Interviewer: The target is the addiction module toxin RelE from Comamonadaceae.

Target sequence: MIWRFWTYVSASGRNDVQKSVDAYETYGRNKFERAVAHLAVSPKSQWDEPHGKKLKNEDPIYEIRYQAFNRQERALGFFDDDGGIFVIVLICYHKGRIYTPPNAIDTAHRRISQIRDHTATTAPLQIFGEDFPPHESQ

Starting minibinder: MESREARRRRELQELEEKAREIIAAMRAGDVERARRLLDELMDLAEKYGRRSGYVLALLRRIAAAQ

Co-folded model of the target and the binder:
Amino acid sequence: MIWRFWTYVSASGRNDVQKSVDAYETYGRNKFERAVAHLAVSPKSQWDEPHGKKLKNEDPIYEIRYQAFNRQERALGFFDDDGGIFVIVLICYHKGRIYTPPNAIDTAHRRISQIRDHTATTAPLQIFGEDFPPHESQ
Amino acid sequence: MESREARRRRELQELEEKAREIIAAMRAGDVERARRLLDELMDLAEKYGRRSGYVLALLRRIAAAQ
Repeated sequence: MIWRFWTYVSASGRNDVQKSVDAYETYGRNKFERAVAHLAVSPKSQWDEPHGKKLKNEDPIYEIRYQAFNRQERALGFFDDDGGIFVIVLICYHKGRIYTPPNAIDTAHRRISQIRDHTATTAPLQIFGEDFPPHESQ
Repeated sequence: MESREARRRRELQELEEKAREIIAAMRAGDVERARRLLDELMDLAEKYGRRSGYVLALLRRIAAAQ
């Protein structure tokens, strides 16, 4: 299974995750894309260092780890196993083992609940330069 | 001397061959090998002007093929 990545969209239609990804410079964008690709080919049980982690005592939250902007970025999200999908709900960063902003985990839980309650939606993560897909049934 | 079409076809063949190796490694449960080969595929794709979204789409297409 190769995981697909989706993003949180607020009730007002804002996609802050996609906006953050689109704002990365080339170096940071490449680091994000490498982390995503490594995890995409990994079974859920192997979402571990260096690029992934299941947050202890914060079910259902997992994180994607990479460096951008000279800082330790964390993309927080959860699995929709039935769809083969990981949904990113927030991008934040670590400073000294502390999430920044400090309410990042609470925000992630709230956004997951909003998706599950259908008060928020999701959209596919748009990876820059992607031509959807070179599928030829010929 | 090689036409643009012939070069693109050869480049695609190289990418597809690497993608098949990755899918085989994943099916064998060799996640570390799959990740190493994925780094190689992404480097090769970048050399040919393709981004990671293309790479992931290619992998999904190869995995779906019988």

Designer: All structures and changes in binding here are computed, not measured.

Interviewer: Does R35K/R61E strengthen binding to the target?

Designer: No, predicted binding gets weaker, so the starting design remains the current lead. Binder Arg35, on helix 2, hydrogen-bonds to target Ser42 and the Gln46 backbone and forms a salt bridge with Asp48. Lysine keeps only the packing against target His38, perhaps because it lacks arginine's broad hydrogen-bonding head. On helix 3, position 61 trades target His135 for Phe132. Either mutation could contribute.

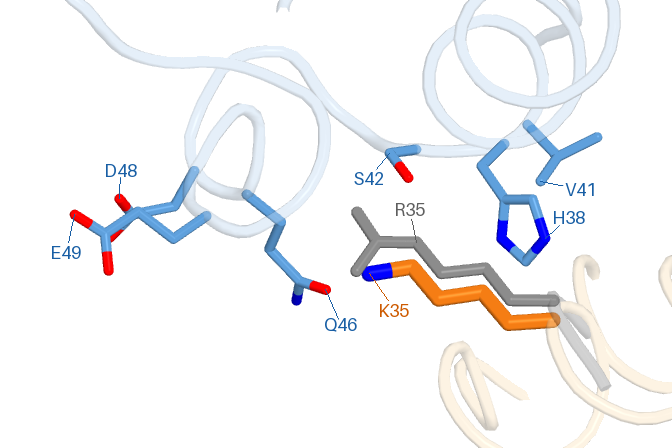
R35K near target His38, Ser42, Gln46 and Asp48, with the old side chain gray, the new one orange and target residues blue. In every panel, a dashed line is a polar contact in that particular model; a bond that most other predictions lack is treated as absent in the text.

Interviewer: Does the E16Y/R60I variant retain less affinity than the current lead?

Designer: No, it is predicted to hold more, and becomes the lead. On helix 1, Glu16 has no steady contact, whereas tyrosine packs against target Glu136 and hydrogen-bonds to the Pro134 backbone. On helix 3, Ile60 gives up a hydrogen bond to the target's Trp3 backbone but still rests against Ile2 and Arg4, without arginine's positive charge beside Arg4. Both the new contact and the reduced repulsion may help.

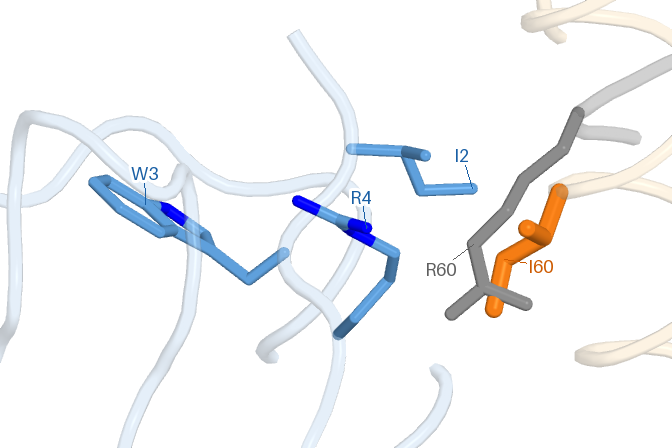
R60I beside target Ile2, Trp3 and Arg4.

Interviewer: Is D39E/R61S enhancing, neutral or detrimental?

Designer: Neutral in the prediction, so the lead stands. Glu39, on helix 2, preserves aspartate's salt bridge to target Arg34 but loses its hydrogen bond to His38. Ser61 still touches target Phe132, letting go of His135 and the Pro133 backbone. The lost contacts seem dispensable in this combination.

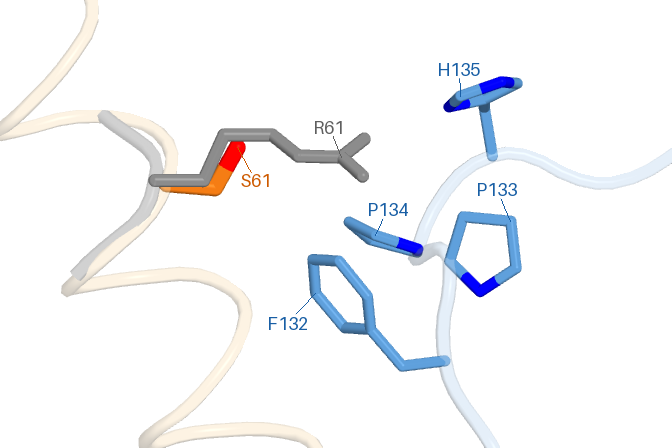
R61S beside target Phe132, Pro133 and His135.

Interviewer: Does Y16F/L38M tighten binding?

Designer: No, modelled binding gets much weaker. Without the tyrosine hydroxyl, position 16 loses its hold on target Pro134 and Glu136. On helix 2, Leu38 nestles against target Ala37, His38 and Val41, while methionine contacts only Ala37. Branched leucine may fill that patch better, though the two losses can't be separated.

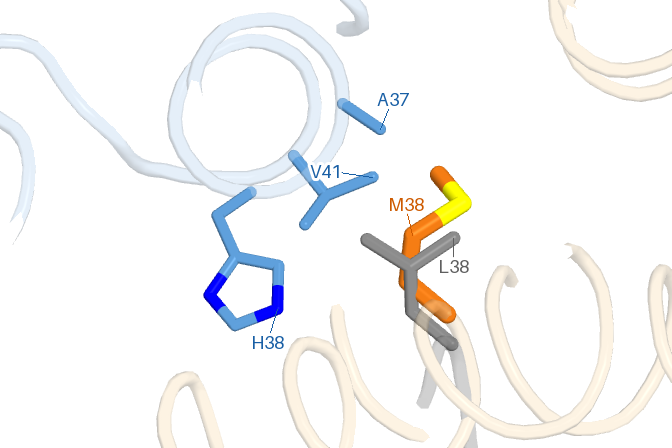
L38M beside target Ala37, His38 and Val41.

Interviewer: Does I22K/R50K leave less affinity than the lead has?

Designer: Yes, far less is predicted. In the binder's loop, position 50 merely switches its salt bridge from target Glu130 to Asp131. Position 22, on helix 1, only grazes target Val41 with either residue. Yet binder Met26 loses target Ile2, and binder Val31 loses Pro43 and Gln46. A charge replacing isoleucine might disturb the binder's own packing.

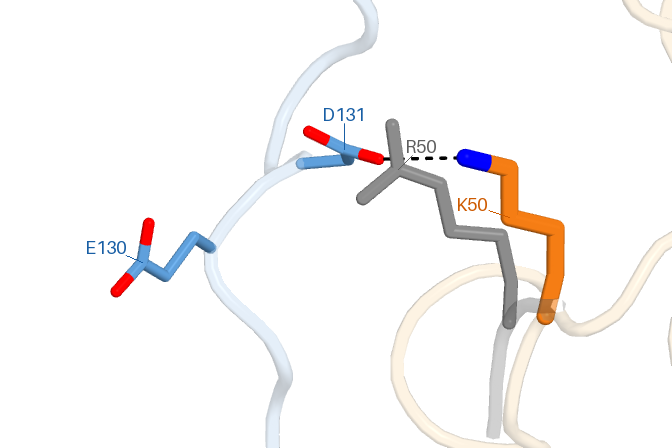
R50K near target Glu130 and Asp131.

Interviewer: How would you classify R20E/G53P?

Designer: Strongly detrimental, by prediction. Arg20, on helix 1, forms a salt bridge with target Glu136, which glutamate cannot do. Gly53, on helix 3, hydrogen-bonds through its backbone to target Glu33. Proline packs against Glu33, Ile127 and Phe128, but has no backbone NH to donate. The added packing apparently doesn't make up for the losses.

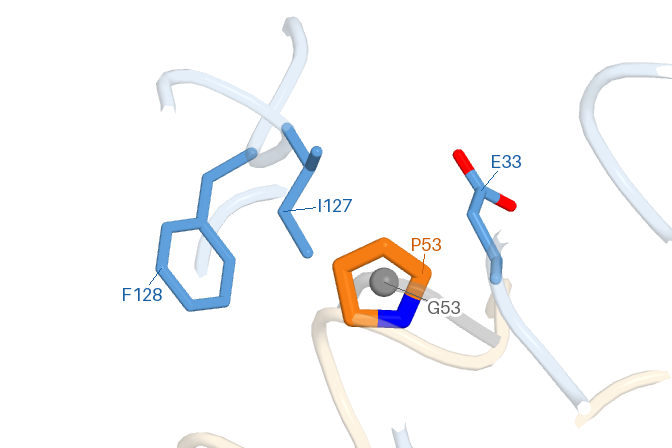
G53P beside target Glu33, Ile127 and Phe128.

Interviewer: Does R35H/L59A strengthen binding?

Designer: No, computed binding falls sharply. His35 hydrogen-bonds to target Ser42 and the His38 backbone, but misses arginine's links to Gln46 and Asp48. Like lysine earlier, it seems a poor substitute. On helix 3, shrinking Leu59 to alanine almost removes its hydrophobic contact with target Ile2, which could also be costly.

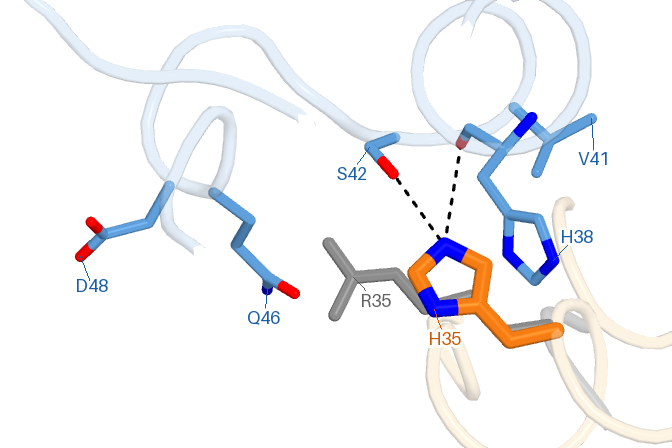
R35H near target His38, Ser42, Gln46 and Asp48.

Interviewer: Does the R20N/I60F variant retain less affinity?

Designer: Yes, it is expected to retain less. Phe60 meets target Ile2 and Arg4 just as isoleucine does, so the ring finds no new partner. Asn20 drops the salt bridge to target Glu136. Both replacements of Arg20 lose that pairing and fare worse, suggesting it matters, although neither comes alone.

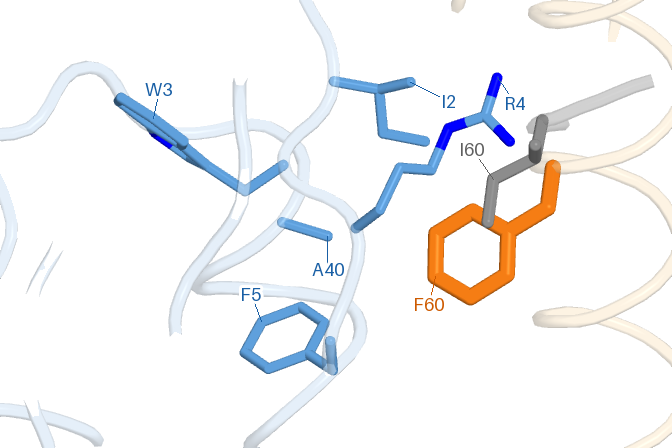
I60F beside target Ile2 and Arg4.

Interviewer: Is E46Q/S52A enhancing, neutral or detrimental?

Designer: Enhancing in the model, and it becomes the lead, keeping Tyr16 and Ile60. Binder position 46, on helix 2, has no steady contact before or after. Ala52, on helix 3, lies against target Glu33 and Arg34 as serine does, and binder Leu56 picks up target Ala37. The contacts explain little, but alanine favors helices and might steady this one.

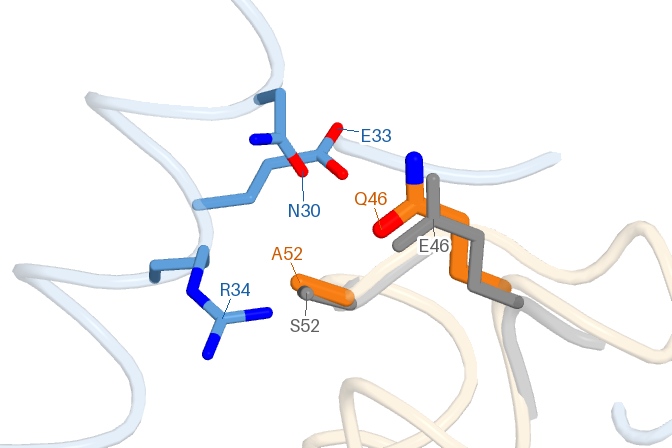
S52A and E46Q, with target Asn30, Glu33 and Arg34.

Interviewer: Does E21Q/R51S improve binding?

Designer: No, predicted binding stays about the same, and the lead is unchanged. Position 21, on helix 1, has no steady contact either way. The loop's Arg51 forms a salt bridge with target Glu33 and hydrogen-bonds to the Ile127 backbone, while serine just brushes Glu33. Arginine also sits near the target's positive Arg29, so its attractions and repulsion may roughly cancel.

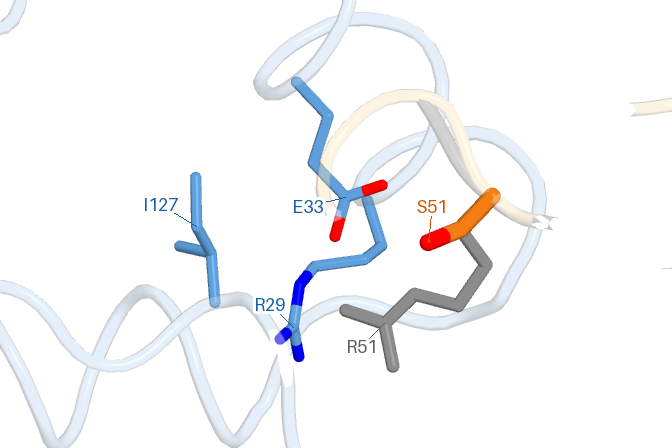
R51S near target Arg29, Glu33 and Ile127.

Interviewer: Does R9H/R61F retain less affinity than the lead?

Designer: No, the computed affinity is similar, so neither mutation is kept. Position 9, on helix 1, makes no lasting contact with either residue. Phe61 adds target Pro133 to the existing Phe132 contact, but binder Tyr54 loses Pro133 and Leu59 loses target Ile2. The result looks like an even exchange.

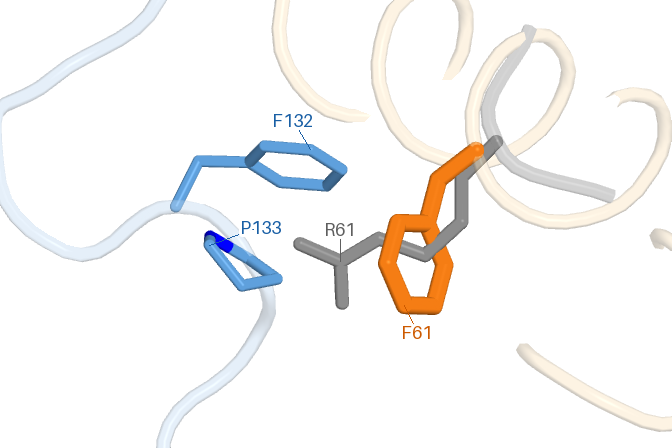
R61F beside target Phe132 and Pro133.

Interviewer: How do you classify M42D/A52T?

Designer: As detrimental in the prediction. Binder Met42, on helix 2, packs against target Arg34. Aspartate forms a salt bridge there instead, but neighboring Asp43 loses its own, and binder Leu38 loses target Val41. Thr52 adds a hydrogen bond to target Asn30, though its branched side chain suits helices less well. The new polar contacts may not repay these costs.

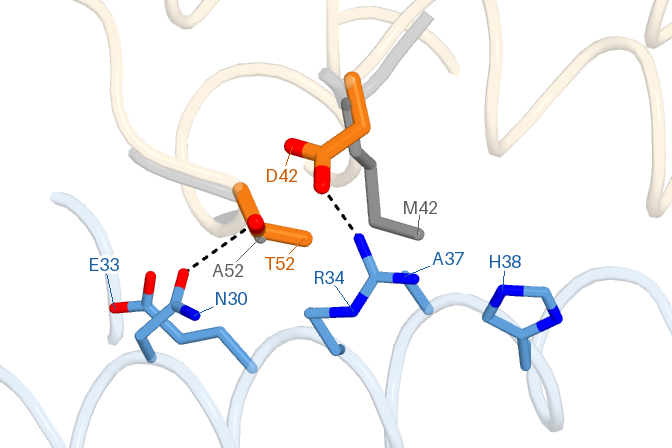
A52T and M42D, with target Asn30, Glu33 and Arg34.

Interviewer: Does Y16R/A52H strengthen binding?

Designer: No, modelled binding weakens. Arg16 loses tyrosine's contact with target Glu136, despite its complementary charge. His52 reaches target Asn30 and hydrogen-bonds through its backbone to Glu33, but leaves Arg34, and binder Leu56 loses target Ala37. Extra bulk at 52 may shift helix 3.

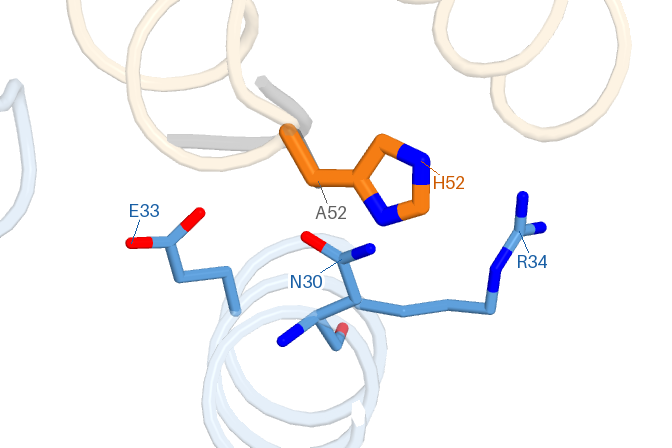
A52H beside target Asn30, Glu33 and Arg34.

Interviewer: Does the L38R/A52Y variant retain less affinity?

Designer: Yes, much less by prediction. Arg38 hydrogen-bonds to target His38 and still touches Val41, but gives up Ala37 and brings charge to a largely hydrophobic patch. Tyr52 adds target Asn30 to alanine's contacts, while binder Asp39 loses its salt bridge to target Arg34. Both larger side chains may crowd the interface.

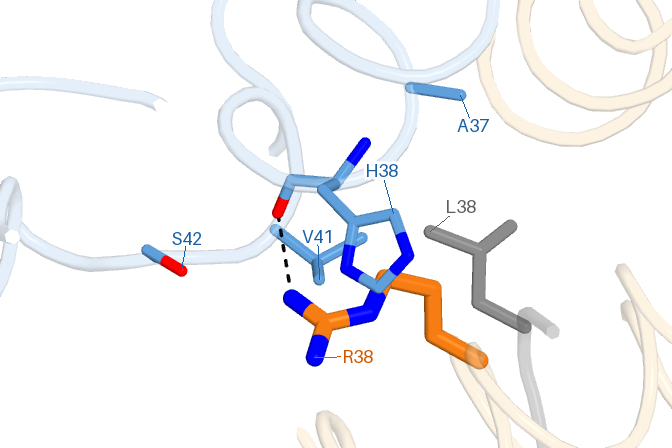
L38R beside target Ala37, His38 and Val41.

Interviewer: Is L38F/L56I enhancing, neutral or detrimental?

Designer: Predicted to be highly detrimental, and the complex has no reliable arrangement from which to read new contacts. In the lead, Leu56 on helix 3 packs against target Ile2, Phe5 and Ala37, and Leu38 also touches Ala37. Reshaping both leucines could spoil a shared hydrophobic fit.

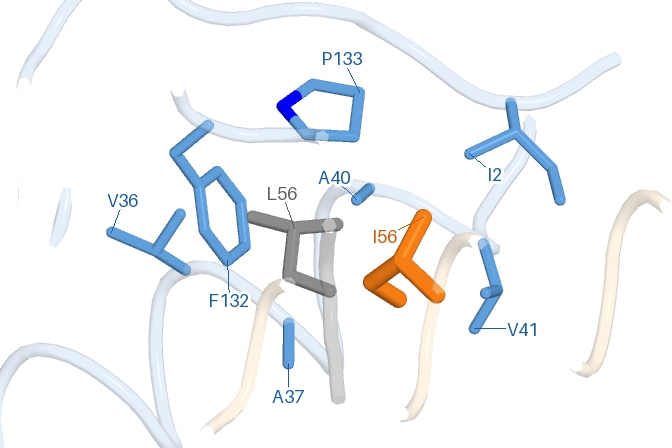
L56I, with target Ile2, Val36, Ala37, Ala40 and Val41.

Interviewer: Does D39E/L56F make binding stronger?

Designer: No, it is expected to weaken. Glu39 again keeps target Arg34 and loses His38. Phe56 retains leucine's partners and adds target Ala40 and Ile127, but binder Leu38 loses target His38 and Tyr54 loses Phe132. Since D39E is part of an earlier neutral pair, the ring is the likelier cause, perhaps by displacing its neighbors.

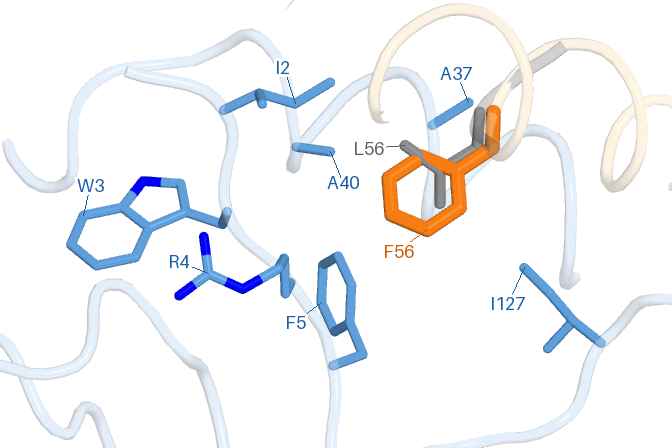
L56F among target Ile2, Phe5, Ala37, Ala40 and Ile127.

Interviewer: Does E5D/L12R leave less affinity?

Designer: No, predicted affinity is about equal, and the lead stays. Both sit on helix 1, where position 5 has no steady contact before or after. Leu12 only skims target Glu136, and arginine forms a salt bridge with it. Such a bridge may add little when water competes for both charges.

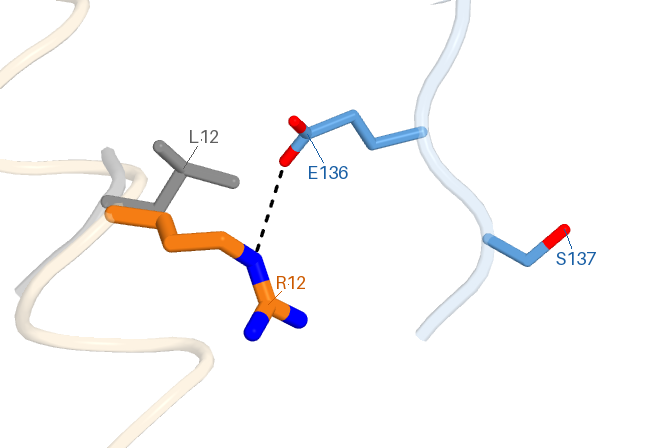
L12R near target Glu136 and Ser137.

Interviewer: How would you classify Y54Q/L56A?

Designer: Strongly detrimental in the model. On helix 3, Tyr54 lies against target Phe132 and Pro133, and glutamine trades Pro133 for Asp131. Ala56 keeps target Ala37 but cannot reach Ile2 or Phe5. Binder Ala57 also loses target Phe132. Together the mutations probably strip away too much hydrophobic packing.

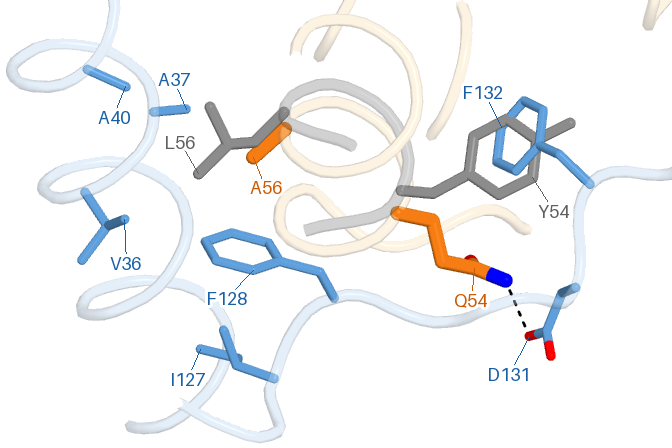
Y54Q and L56A, with target Ala37, Asp131 and Phe132.

Interviewer: Does M42L/L59V strengthen binding?

Designer: No, computed binding gets weaker. Leu42 still meets target Arg34, and Val59 still meets target Ile2. Elsewhere, binder Arg35 loses its packing on target His38, Arg51 on Glu33, and Leu56 on Phe5. The direct contacts don't explain the drop, though shorter side chains might subtly alter how the helices sit.

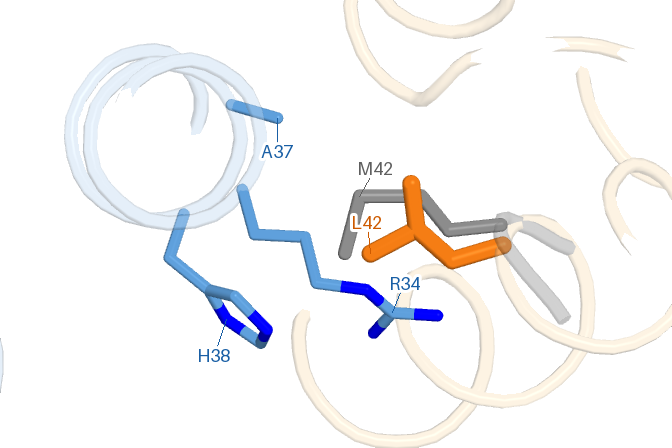
M42L near target Arg34, Ala37 and His38.

Interviewer: Which design is best overall?

Designer: The round nine lead, carrying E16Y/E46Q/S52A/R60I. It is predicted to bind better than the start, with a confidently modelled interface.

Final sequence: MESREARRRRELQELYEKAREIIAAMRAGDVERARRLLDELMDLAQKYGRRAGYVLALLIRIAAAQ

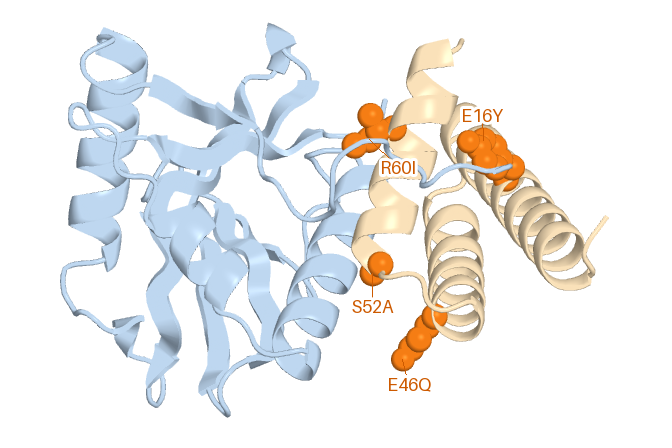
The final complex, with the target pale blue, the binder pale orange and side chains that differ from the start as orange spheres.

Interviewer: What does this target want from a binder?

Designer: With mutations always paired, individual preferences are inferences. The predictions favor a closely fitted hydrophobic center, with binder Leu38 against target Ala37, His38 and Val41, Leu56 against Ile2, Phe5 and Ala37, and Leu59 against Ile2. Beside target Arg4, they favor uncharged isoleucine at binder position 60.

Around that center, they favor binder Arg35 for hydrogen bonds to target Ser42 and Gln46, and acidic residues at 39 and 43, with Met42, facing target Arg34. Small Ala52 and Gly53 suit the approach to target Glu33. Binder Tyr54 covers target Phe132 and Pro133, while Tyr16 and probably Arg20 suit Glu136. Binder positions 51 and 61 appear more tolerant.

The predictions disfavor reshaping the central leucines, adding bulk at 52, placing proline at 53, and introducing charge at 22 or 38. An extra contact seems to be worth little if it unsettles the existing fit.